The surface that the binder covers is a largely helical face of a DUF1858 domain-containing protein from Paenibacillus, where nonpolar side chains lie beside arginines. The binder is a nanobody of 120 residues.

Target sequence: MNKTLDLTKTVFDLCATDPEIIRIMQSLGFEQIANPVLLNTAGRIMTIPRGAKARGIDMDVIMDTFEREGYHVIGKEGNRNE

Starting nanobody: QVQLQESGGGLVQPGGSLRLSCAASGSPISKYLVGWYRQAPGKQREQVATIFDDDDTYYADSVKGRFTISRDNAKNTVYLQMNSLKPEDTAVYYCNALRLYRSGAVTLSWGQGTQVTVSS

Structure prediction before any mutation:
């Protein structure tokens, strides 16, 4: 499985191209990620690292979860050194 | 619950300026992502500008260089400075406040809107 999660993309872009990302993020506690009103407002500028920061969730937990689901995670380097 | 009240709309000539205010009550506006949106008759509501809780900003391409979003935490208010206004900017302008809680709960509150009309 050669799925890619690009952390530099917006939540809107990620969800539009890969609906499985919605399910995984919901399992991590982001229940409102699929709400179309929120997706079309905040989701067009929100990224997974920004949402994780707001929730107080360690990006390592999120990345490990996606890797277990078969994703290759790429993108923002700075979130590893928090 | 945060409550929002827009003000500052009106009738202005092309090339003119207006400053919209989004005054918050019930909660500190600094805890929210605050956005300005607009809706012209017969069109979908569109995002105009957003200010994040860390002061980063976003602007739609159609308003970049002309509009500026800012926040005054002491007045619990977010502003939209609109310069070089065009007839295409005519719309009802709405602010909203979005908060994502550590629990995963999300709240979204809207103001009632303020009319901006750009016409000679």
């Amino acid at each position: 499985m050669n799925k890619t999660l690009d952390l530099t993309k917006t939540v809107f872009d990620l969800c539009a191209t890969d609906p499985e990302i919605i399910r995984i993020m919901q399992s991590l506690g982001f229940e409102q990620i699929a709400n179309p009103v929120l997706l079309n407002t905040a989701g067009r500028i929100m990224t997974i690292p920004r949402g994780a920061k707001a929730r107080g969730i360690d990006m390592d937990v999120i990345m490990d979860t996606f890797e277990r689901e078969g994703y290759h995670v790429i993108g923002k380097e700075g979130n590893r050194n928090e | 619950q945060v409550q929002l009240q827009e003000s500052g709309g009106g009738l202005v000539q092309p090339g003119g300026s207006l400053r919209l205010s989004c005054a918050a009550s019930g909660s500190p506006i600094s805890k929210y992502l605050v956005g300005w949106y607009r809706q012209a008759p017969g069109k979908q509501r569109e995002q105009v500008a957003t200010i994040f809780d860390d002061d980063d900003t976003y602007y739609a391409d159609s308003v970049k260089g002309r509009f500026t979003i800012s926040r005054d935490n002491a007045k619990n208010t977010v502003y939209l400075q609109m310069n070089s206004l065009k007839p295409e900017d005519t719309a009802v302008y709405y602010c909203n406040a979005l908060r994502l809680y550590r629990s995963g709960a999300v709240t979204l509150s809207w103001g009632q809107g303020t009319q901006v009309t750009v016409s000679s």

Residues are numbered sequentially along each chain, not by an antibody scheme. All structures and changes in binding described here come from computation, not from measurement.

Initially, the nanobody's CDR2 loop meets target I45 and R50, while CDR3 stretches from target Q32 and L38 to R55. Each design mutates the current lead, at first the starting nanobody, and replaces it only by coming out ahead. Mutations always refer to the binder.

## Design 1

L33A shortens a CDR1 leucine that grazes target M46. In CDR3, L100R replaces a leucine resting on target G51, A54 and R55, and R102H an arginine that packs against R55 and forms a backbone hydrogen bond with it. The design comes out behind in the prediction, with no reliable pose. A positive charge beside target R55 may be unwelcome, but the mutations cannot be separated.

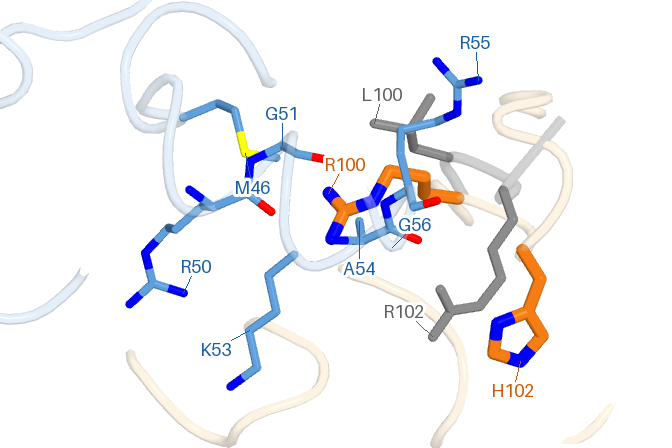
L100R and R102H near target A54 and R55, overlaid on the lead's pose, with old side chains gray, new ones orange and target residues blue. The close-ups each come from a single predicted structure, whose polar contacts are dashed; only those that persist from model to model count as bonds in the text.

## Design 2

L33G removes the side chain near target M46, and T50I replaces a CDR2 threonine lying against target I45. The pair is computed to be unfavorable, and the binder cannot be placed with confidence. As in design 1, a much smaller residue 33 may leave a gap.

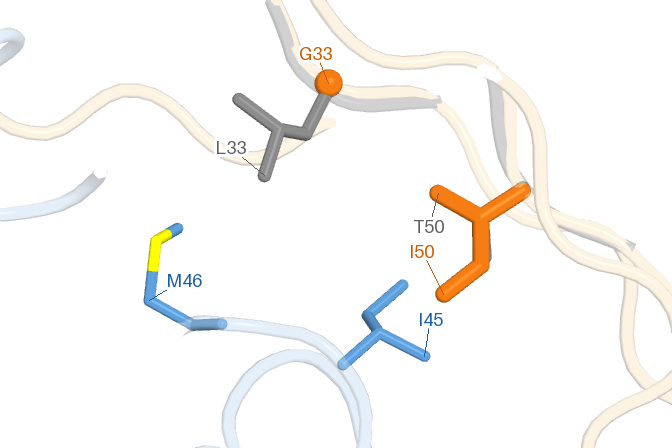
T50I and L33G beside target I45 and M46, overlaid on the lead's pose.

## Design 3

G104N adds a side chain to a CDR3 glycine that brushes target G29, Q32 and R55. The mutation is predicted to be tolerated, without gain. N104 packs against target E31 while binder R102 loses its backbone hydrogen bond to target R55, and the two effects may cancel.

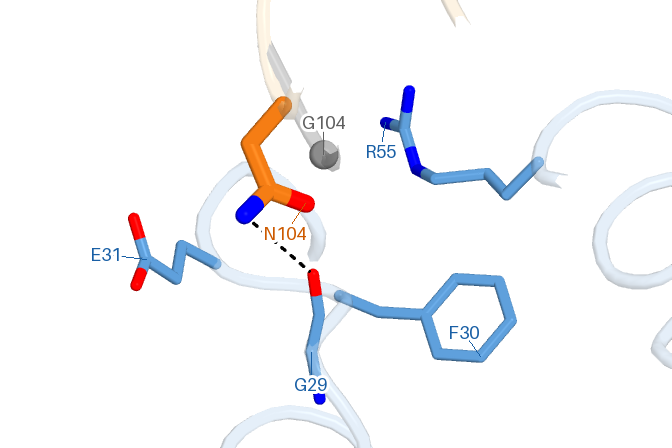
G104N with target G29, F30, E31 and R55.

## Design 4

Y58A removes a CDR2 ring from target I45, and L98G strips a CDR3 leucine from target A42. The design underperforms in silico and yields no dependable pose. Lost nonpolar packing is a plausible cause, and glycine may also loosen the loop.

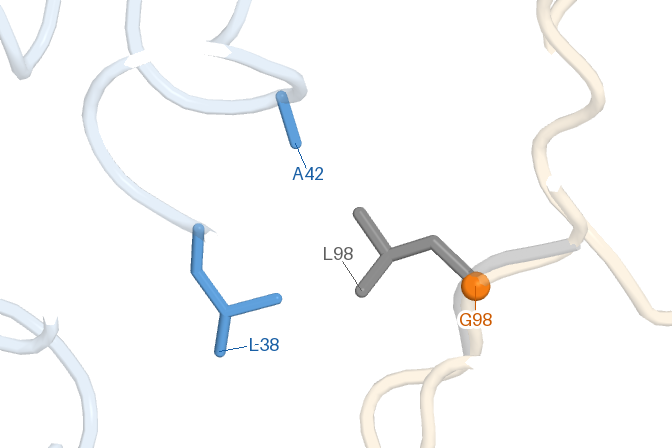
L98G near target L38 and A42, overlaid on the lead's pose.

## Design 5

L33V trims the leucine near target M46, and D56A removes a CDR2 salt bridge to target R50. Together they come out ahead in the prediction and become the current lead. V33 and A56 only graze target I45 and R50, respectively, while binder L108 gains packing on target T41. The bridge appears dispensable, perhaps because binder D54 already pairs with that arginine.

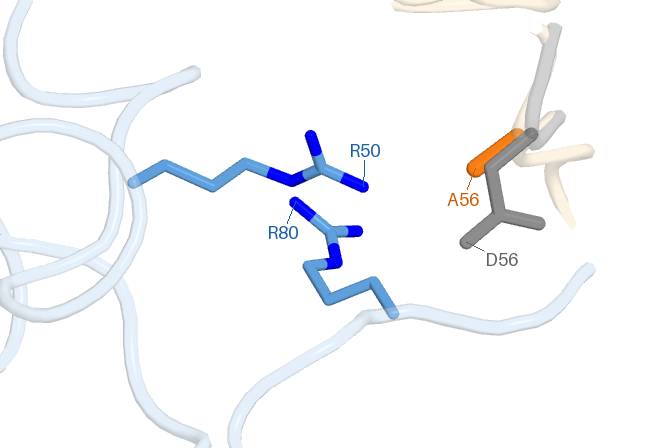
D56A near target R50 and R80, with the previous binder overlaid on the new pose.

## Design 6

Y58K replaces a tyrosine that, in the current lead, no longer holds a steady contact with the target. This single mutation is predicted to be advantageous and is carried forward. K58 only brushes target T10, so direct contacts explain little. A flexible, positive side chain may suit the neighborhood of target E82.

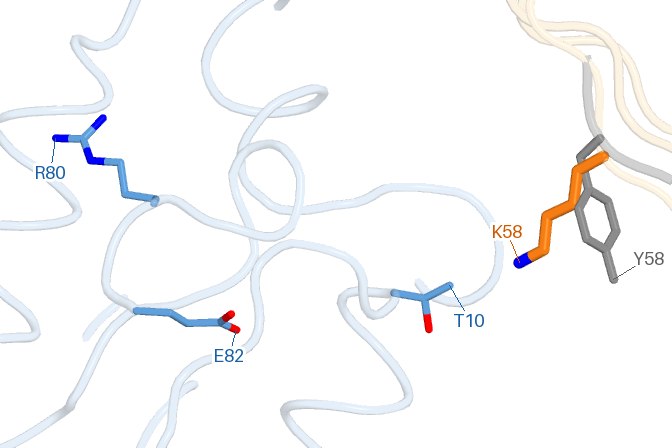
Y58K with target T10, R80 and E82.

## Design 7

F52L replaces a CDR2 ring that lies against target I45 and R50, and L100I reshapes the leucine on target G51, A54 and R55. The pair is expected to hurt binding severely. L52 keeps both partners and I100 loses only G51, which hardly accounts for so large a drop. Leucine may be a poor substitute for a flat aromatic face against arginine.

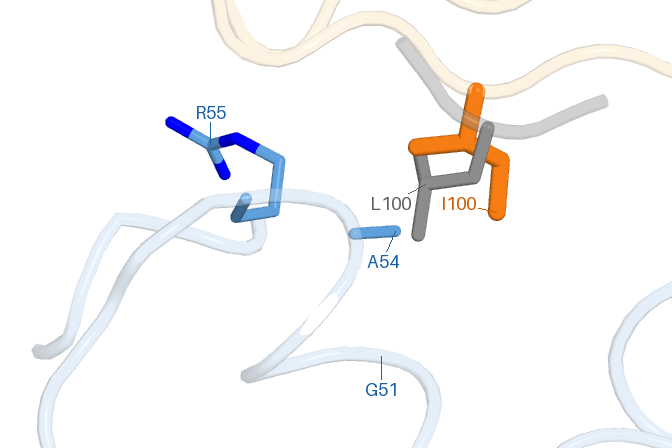
L100I with target G51, A54 and R55.

## Design 8

In CDR3, A105R and T107E put charges at positions with no lasting target contact, and L108M replaces the leucine on target T41. The design outperforms the current lead in silico and takes its place. M108 reaches both target T41 and A42, while R105 and E107 stay unengaged. Flexible methionine may fit this helix better, although indirect effects of the charges remain possible.

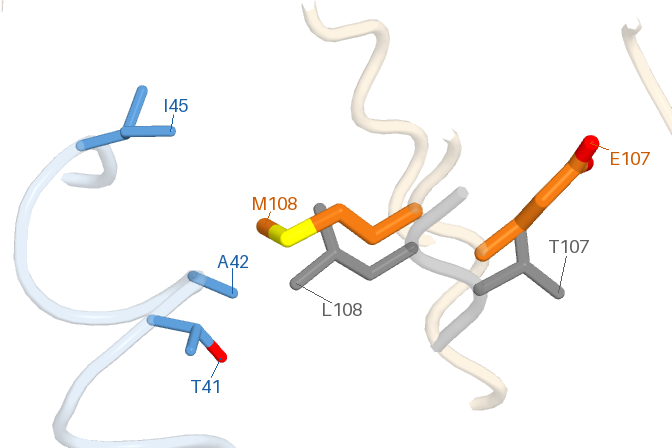
L108M and T107E near target T41, A42 and I45.

## Design 9

D55G removes a CDR2 aspartate with no stable contact, A56D restores aspartate where alanine skims target R50 and N81, and L100F enlarges the leucine on target G51, A54 and R55. The combination is computed to be unfavorable. D56 regains its salt bridge, but F100 turns to target A42 and M46. Binder L98 loses target M46, and binder M108 trades target A42 for L38, suggesting that the ring crowds its neighbors.

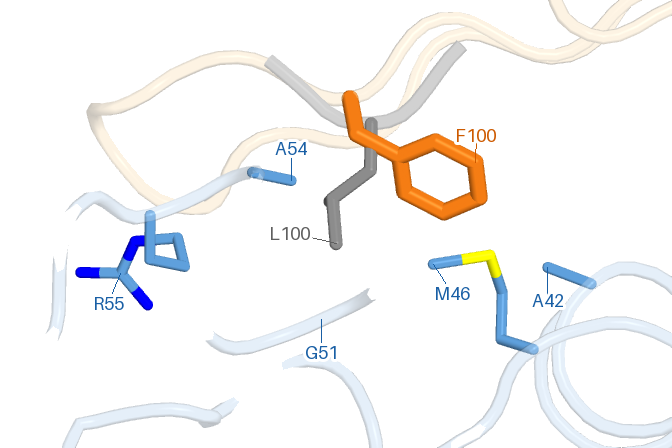
L100F among target A42, M46, G51, A54 and R55.

## Design 10

T50L, D55G and K58R alter CDR2 residues that lack steady contacts in the current lead, and L100I again replaces the leucine on target G51, A54 and R55. The set is predicted to be advantageous, and all four mutations are carried forward.

L50 and binder V33 now pack against target I45, and I100 lies on target M46, A54 and R55. G55 remains unengaged. R58 hydrogen-bonds to the backbone of target I45 and packs against target E82, forming a salt bridge. Better burial of I45 and arginine's multiple hydrogen-bond donors probably both contribute. Since L100I is accommodated here, F52L becomes the likelier culprit in design 7.

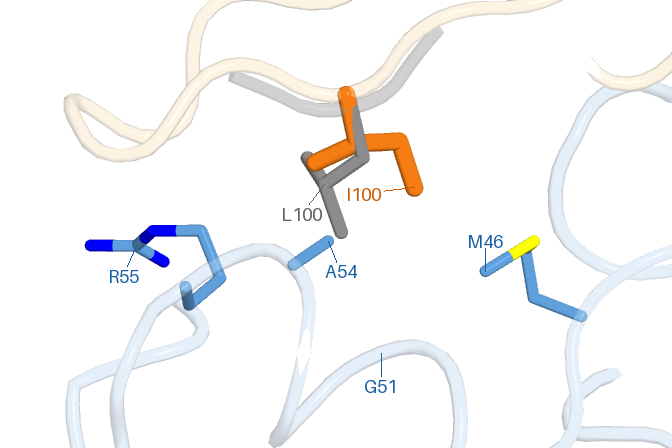
L100I with target M46, G51, A54 and R55.

## Design 11

A56V enlarges an alanine now resting on target R80, and Y59P replaces a tyrosine grazing target E82. L98V shortens the leucine on target A42, I45 and M46, and M108T the methionine on target T41 and A42. The design comes out far behind in the prediction. V56 keeps R80, but V98 loses M46, T108 only skims T41 and P59 is unengaged. Binder V33 gains target M46, while binder R58 loses its hold on target I45 and E82. Thinner packing and a proline-distorted backbone could both be responsible.

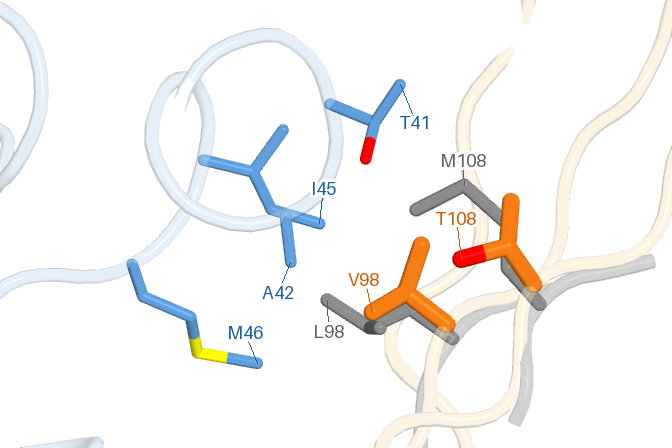
L98V and M108T beside target T41, A42, I45 and M46.

## Design 12

N96S, Y101F and S103T alter CDR3 residues in glancing contact with the target: N96 with I45, Y101 with A54 and R55, and S103 with R55. The result is level in silico, and the current lead stays. F101 and T103 remain marginal, S96 loses touch, and binder M108 slips off target A42. These peripheral positions seem to accept conservative changes.

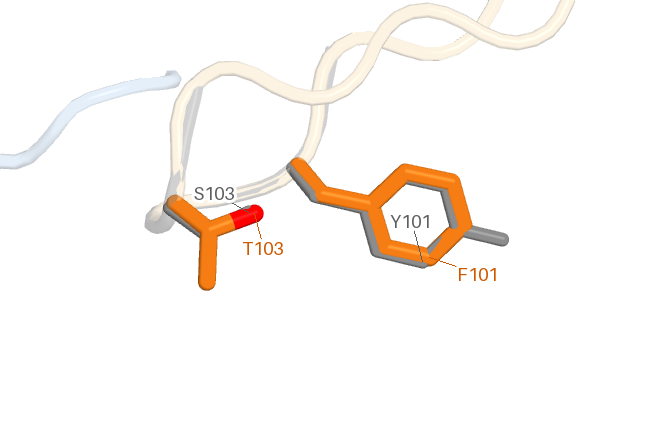
Y101F and S103T, with no target residue near enough to draw.

## Design 13

D53Y replaces a CDR2 aspartate grazing target R50, D54H removes the salt bridge to that arginine, and R102A shortens the residue with a backbone hydrogen bond to target R55. The set is predicted to be highly damaging, and no credible pose emerges. Leaving target R50 without an acidic partner is a likely, though not isolated, cause.

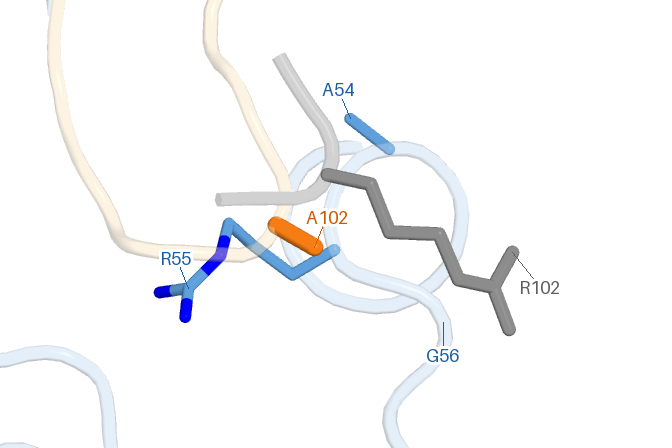
R102A near target A54, R55 and G56, overlaid on the lead's pose.

## Design 14

M108Y puts a ring in place of the methionine on target T41 and A42. The mutation is computed to be neutral and is not kept. Y108 packs on T41 alone, and binder R58 loses its packing and salt bridge with target E82. That bridge may therefore matter less than its chemistry suggests.

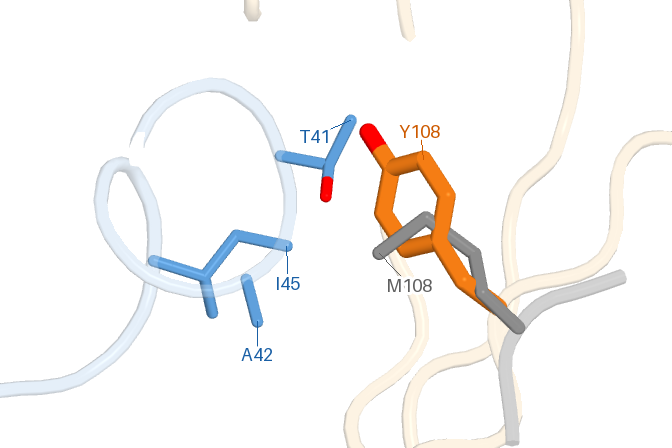
M108Y beside target T41, A42 and I45.

## Design 15

S103N replaces a serine brushing target R55, and G104I a glycine brushing target Q32 and R55. The pair underperforms badly in silico. N103 packs against R55 and I104 grazes target L38, but binder R102 loses its backbone hydrogen bond. Binder R58 also leaves target E82 and approaches the like charge of target R50. Branched isoleucine may strain a turn that accepts glycine or asparagine.

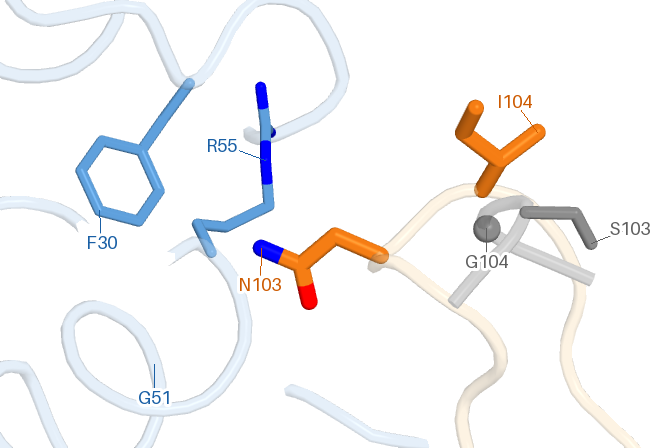
S103N and G104I near target F30, G51 and R55, with the previous binder overlaid on the new pose.

## Design 16

R58Y replaces the arginine engaging target I45 and E82. R102S changes the residue hydrogen-bonded to target R55, and S103N its lightly touching neighbor. These mutations are expected to hurt. Y58 finds no steady partner, whereas S102 keeps the backbone bond and N103 still skims R55. The loss thus points to position 58, consistent with design 6.

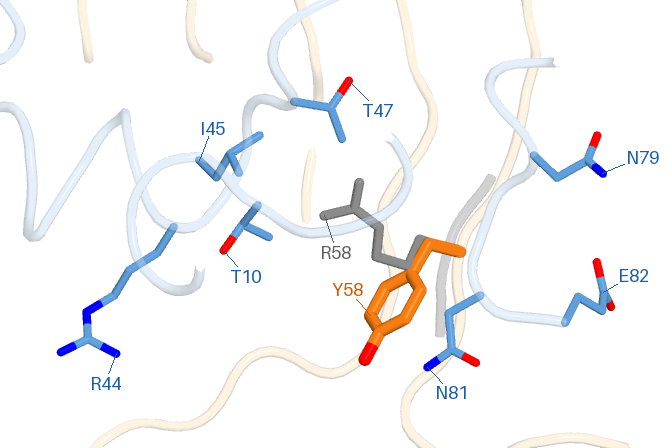
R58Y with target T10, I45, E82 and nearby residues.

## Design 17

F52A removes the ring on target R50, R102K swaps the basic residue bonded to target R55, and G104S replaces the glycine near target Q32 and R55. In the prediction, the design comes out behind.

The pose shifts, with A52 settling on target I45. K102 keeps the backbone bond, K102 and S104 both pack on R55, and S104 hydrogen-bonds to target E31. Binder framework residues Y37 and Q47 engage target T41, but binder V33 moves from target I45 to A42, and binder R58 loses its I45 bond and E82 packing. The ring may help hold the binder in register.

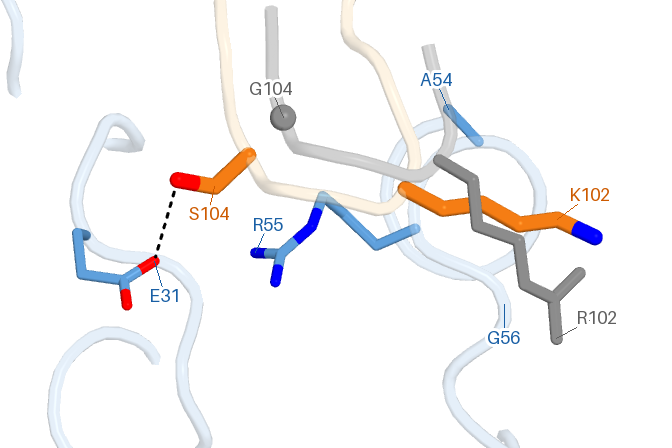
R102K and G104S with target E31, A54, R55 and G56.

## Design 18

R58N shortens the arginine reaching target I45 and E82, and M108A the methionine on target T41 and A42. The pair is predicted to be damaging. Neither new residue holds a contact, and binder V33 and L98 lose target I45 and M46, respectively. Both replacements are probably too short.

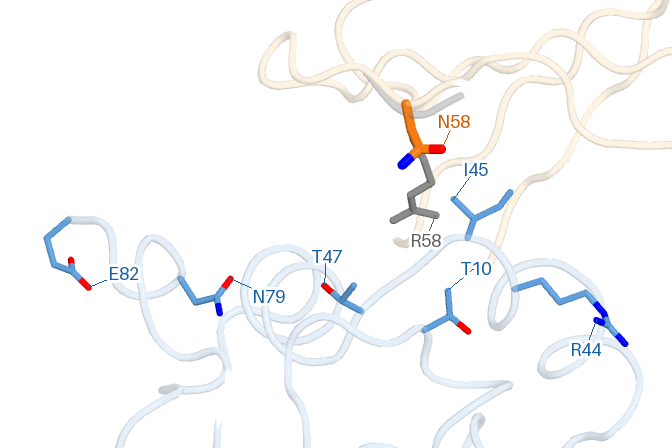
R58N with target T10, I45, E82 and nearby residues.

## Design 19

L50E puts an acid in place of the leucine on target I45, and R58H replaces the arginine engaging target I45 and E82. The design is computed to be strongly unfavorable. E50 only grazes target I45 and R80, and H58 turns to R80, packing and hydrogen-bonding there. A carboxylate is probably costly beside nonpolar I45, and histidine does not reproduce arginine's contacts.

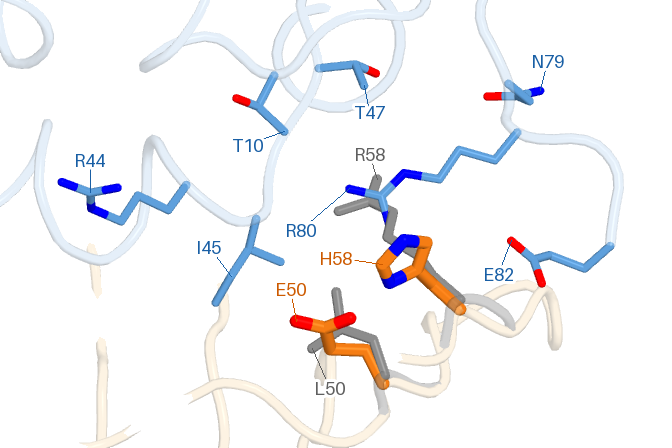
R58H and L50E with target I45, R80, E82 and nearby residues.

## What the target wants

Design 10 is the best overall, coming out far ahead of the starting nanobody in the prediction, with a confidently modelled interface. It carries L33V, T50L, D55G, D56A, Y58R, L100I, A105R, T107E and L108M.

Final nanobody: QVQLQESGGGLVQPGGSLRLSCAASGSPISKYVVGWYRQAPGKQREQVALIFDDGATRYADSVKGRFTISRDNAKNTVYLQMNSLKPEDTAVYYCNALRIYRSGRVEMSWGQGTQVTVSS

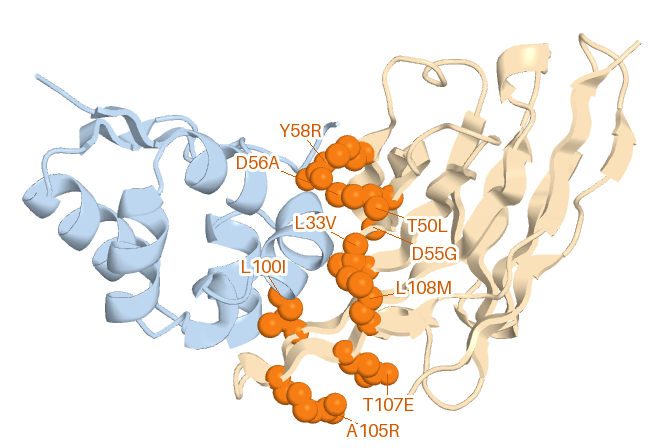
The final complex, with the target pale blue, the binder pale orange and side chains that differ from the start as orange spheres.

The predictions favor nonpolar cover for target L38, T41, A42, I45 and M46. Binder V33 and L50 enclose I45, L98 spans A42, I45 and M46, V106 meets L38, and methionine or another large side chain at 108 lies on T41. Binder position 100 suits leucine or isoleucine against target A54 and R55.

At the polar rim, they favor an aromatic F52 and an acidic D54 against target R50, a small A56 beside target R80, and a long, basic residue at 58 facing the target's I45 backbone and E82. The backbone hydrogen bond from binder position 102 to target R55 survives with arginine, lysine or serine.

The predictions argue against shrinking binder V33, F52, L98 or M108, removing the charge at 54 or 58, or placing acid at 50, arginine or phenylalanine at 100, or isoleucine at 104. Most of these warnings rest on mutations made in combination, so the blame on any single residue remains an inference.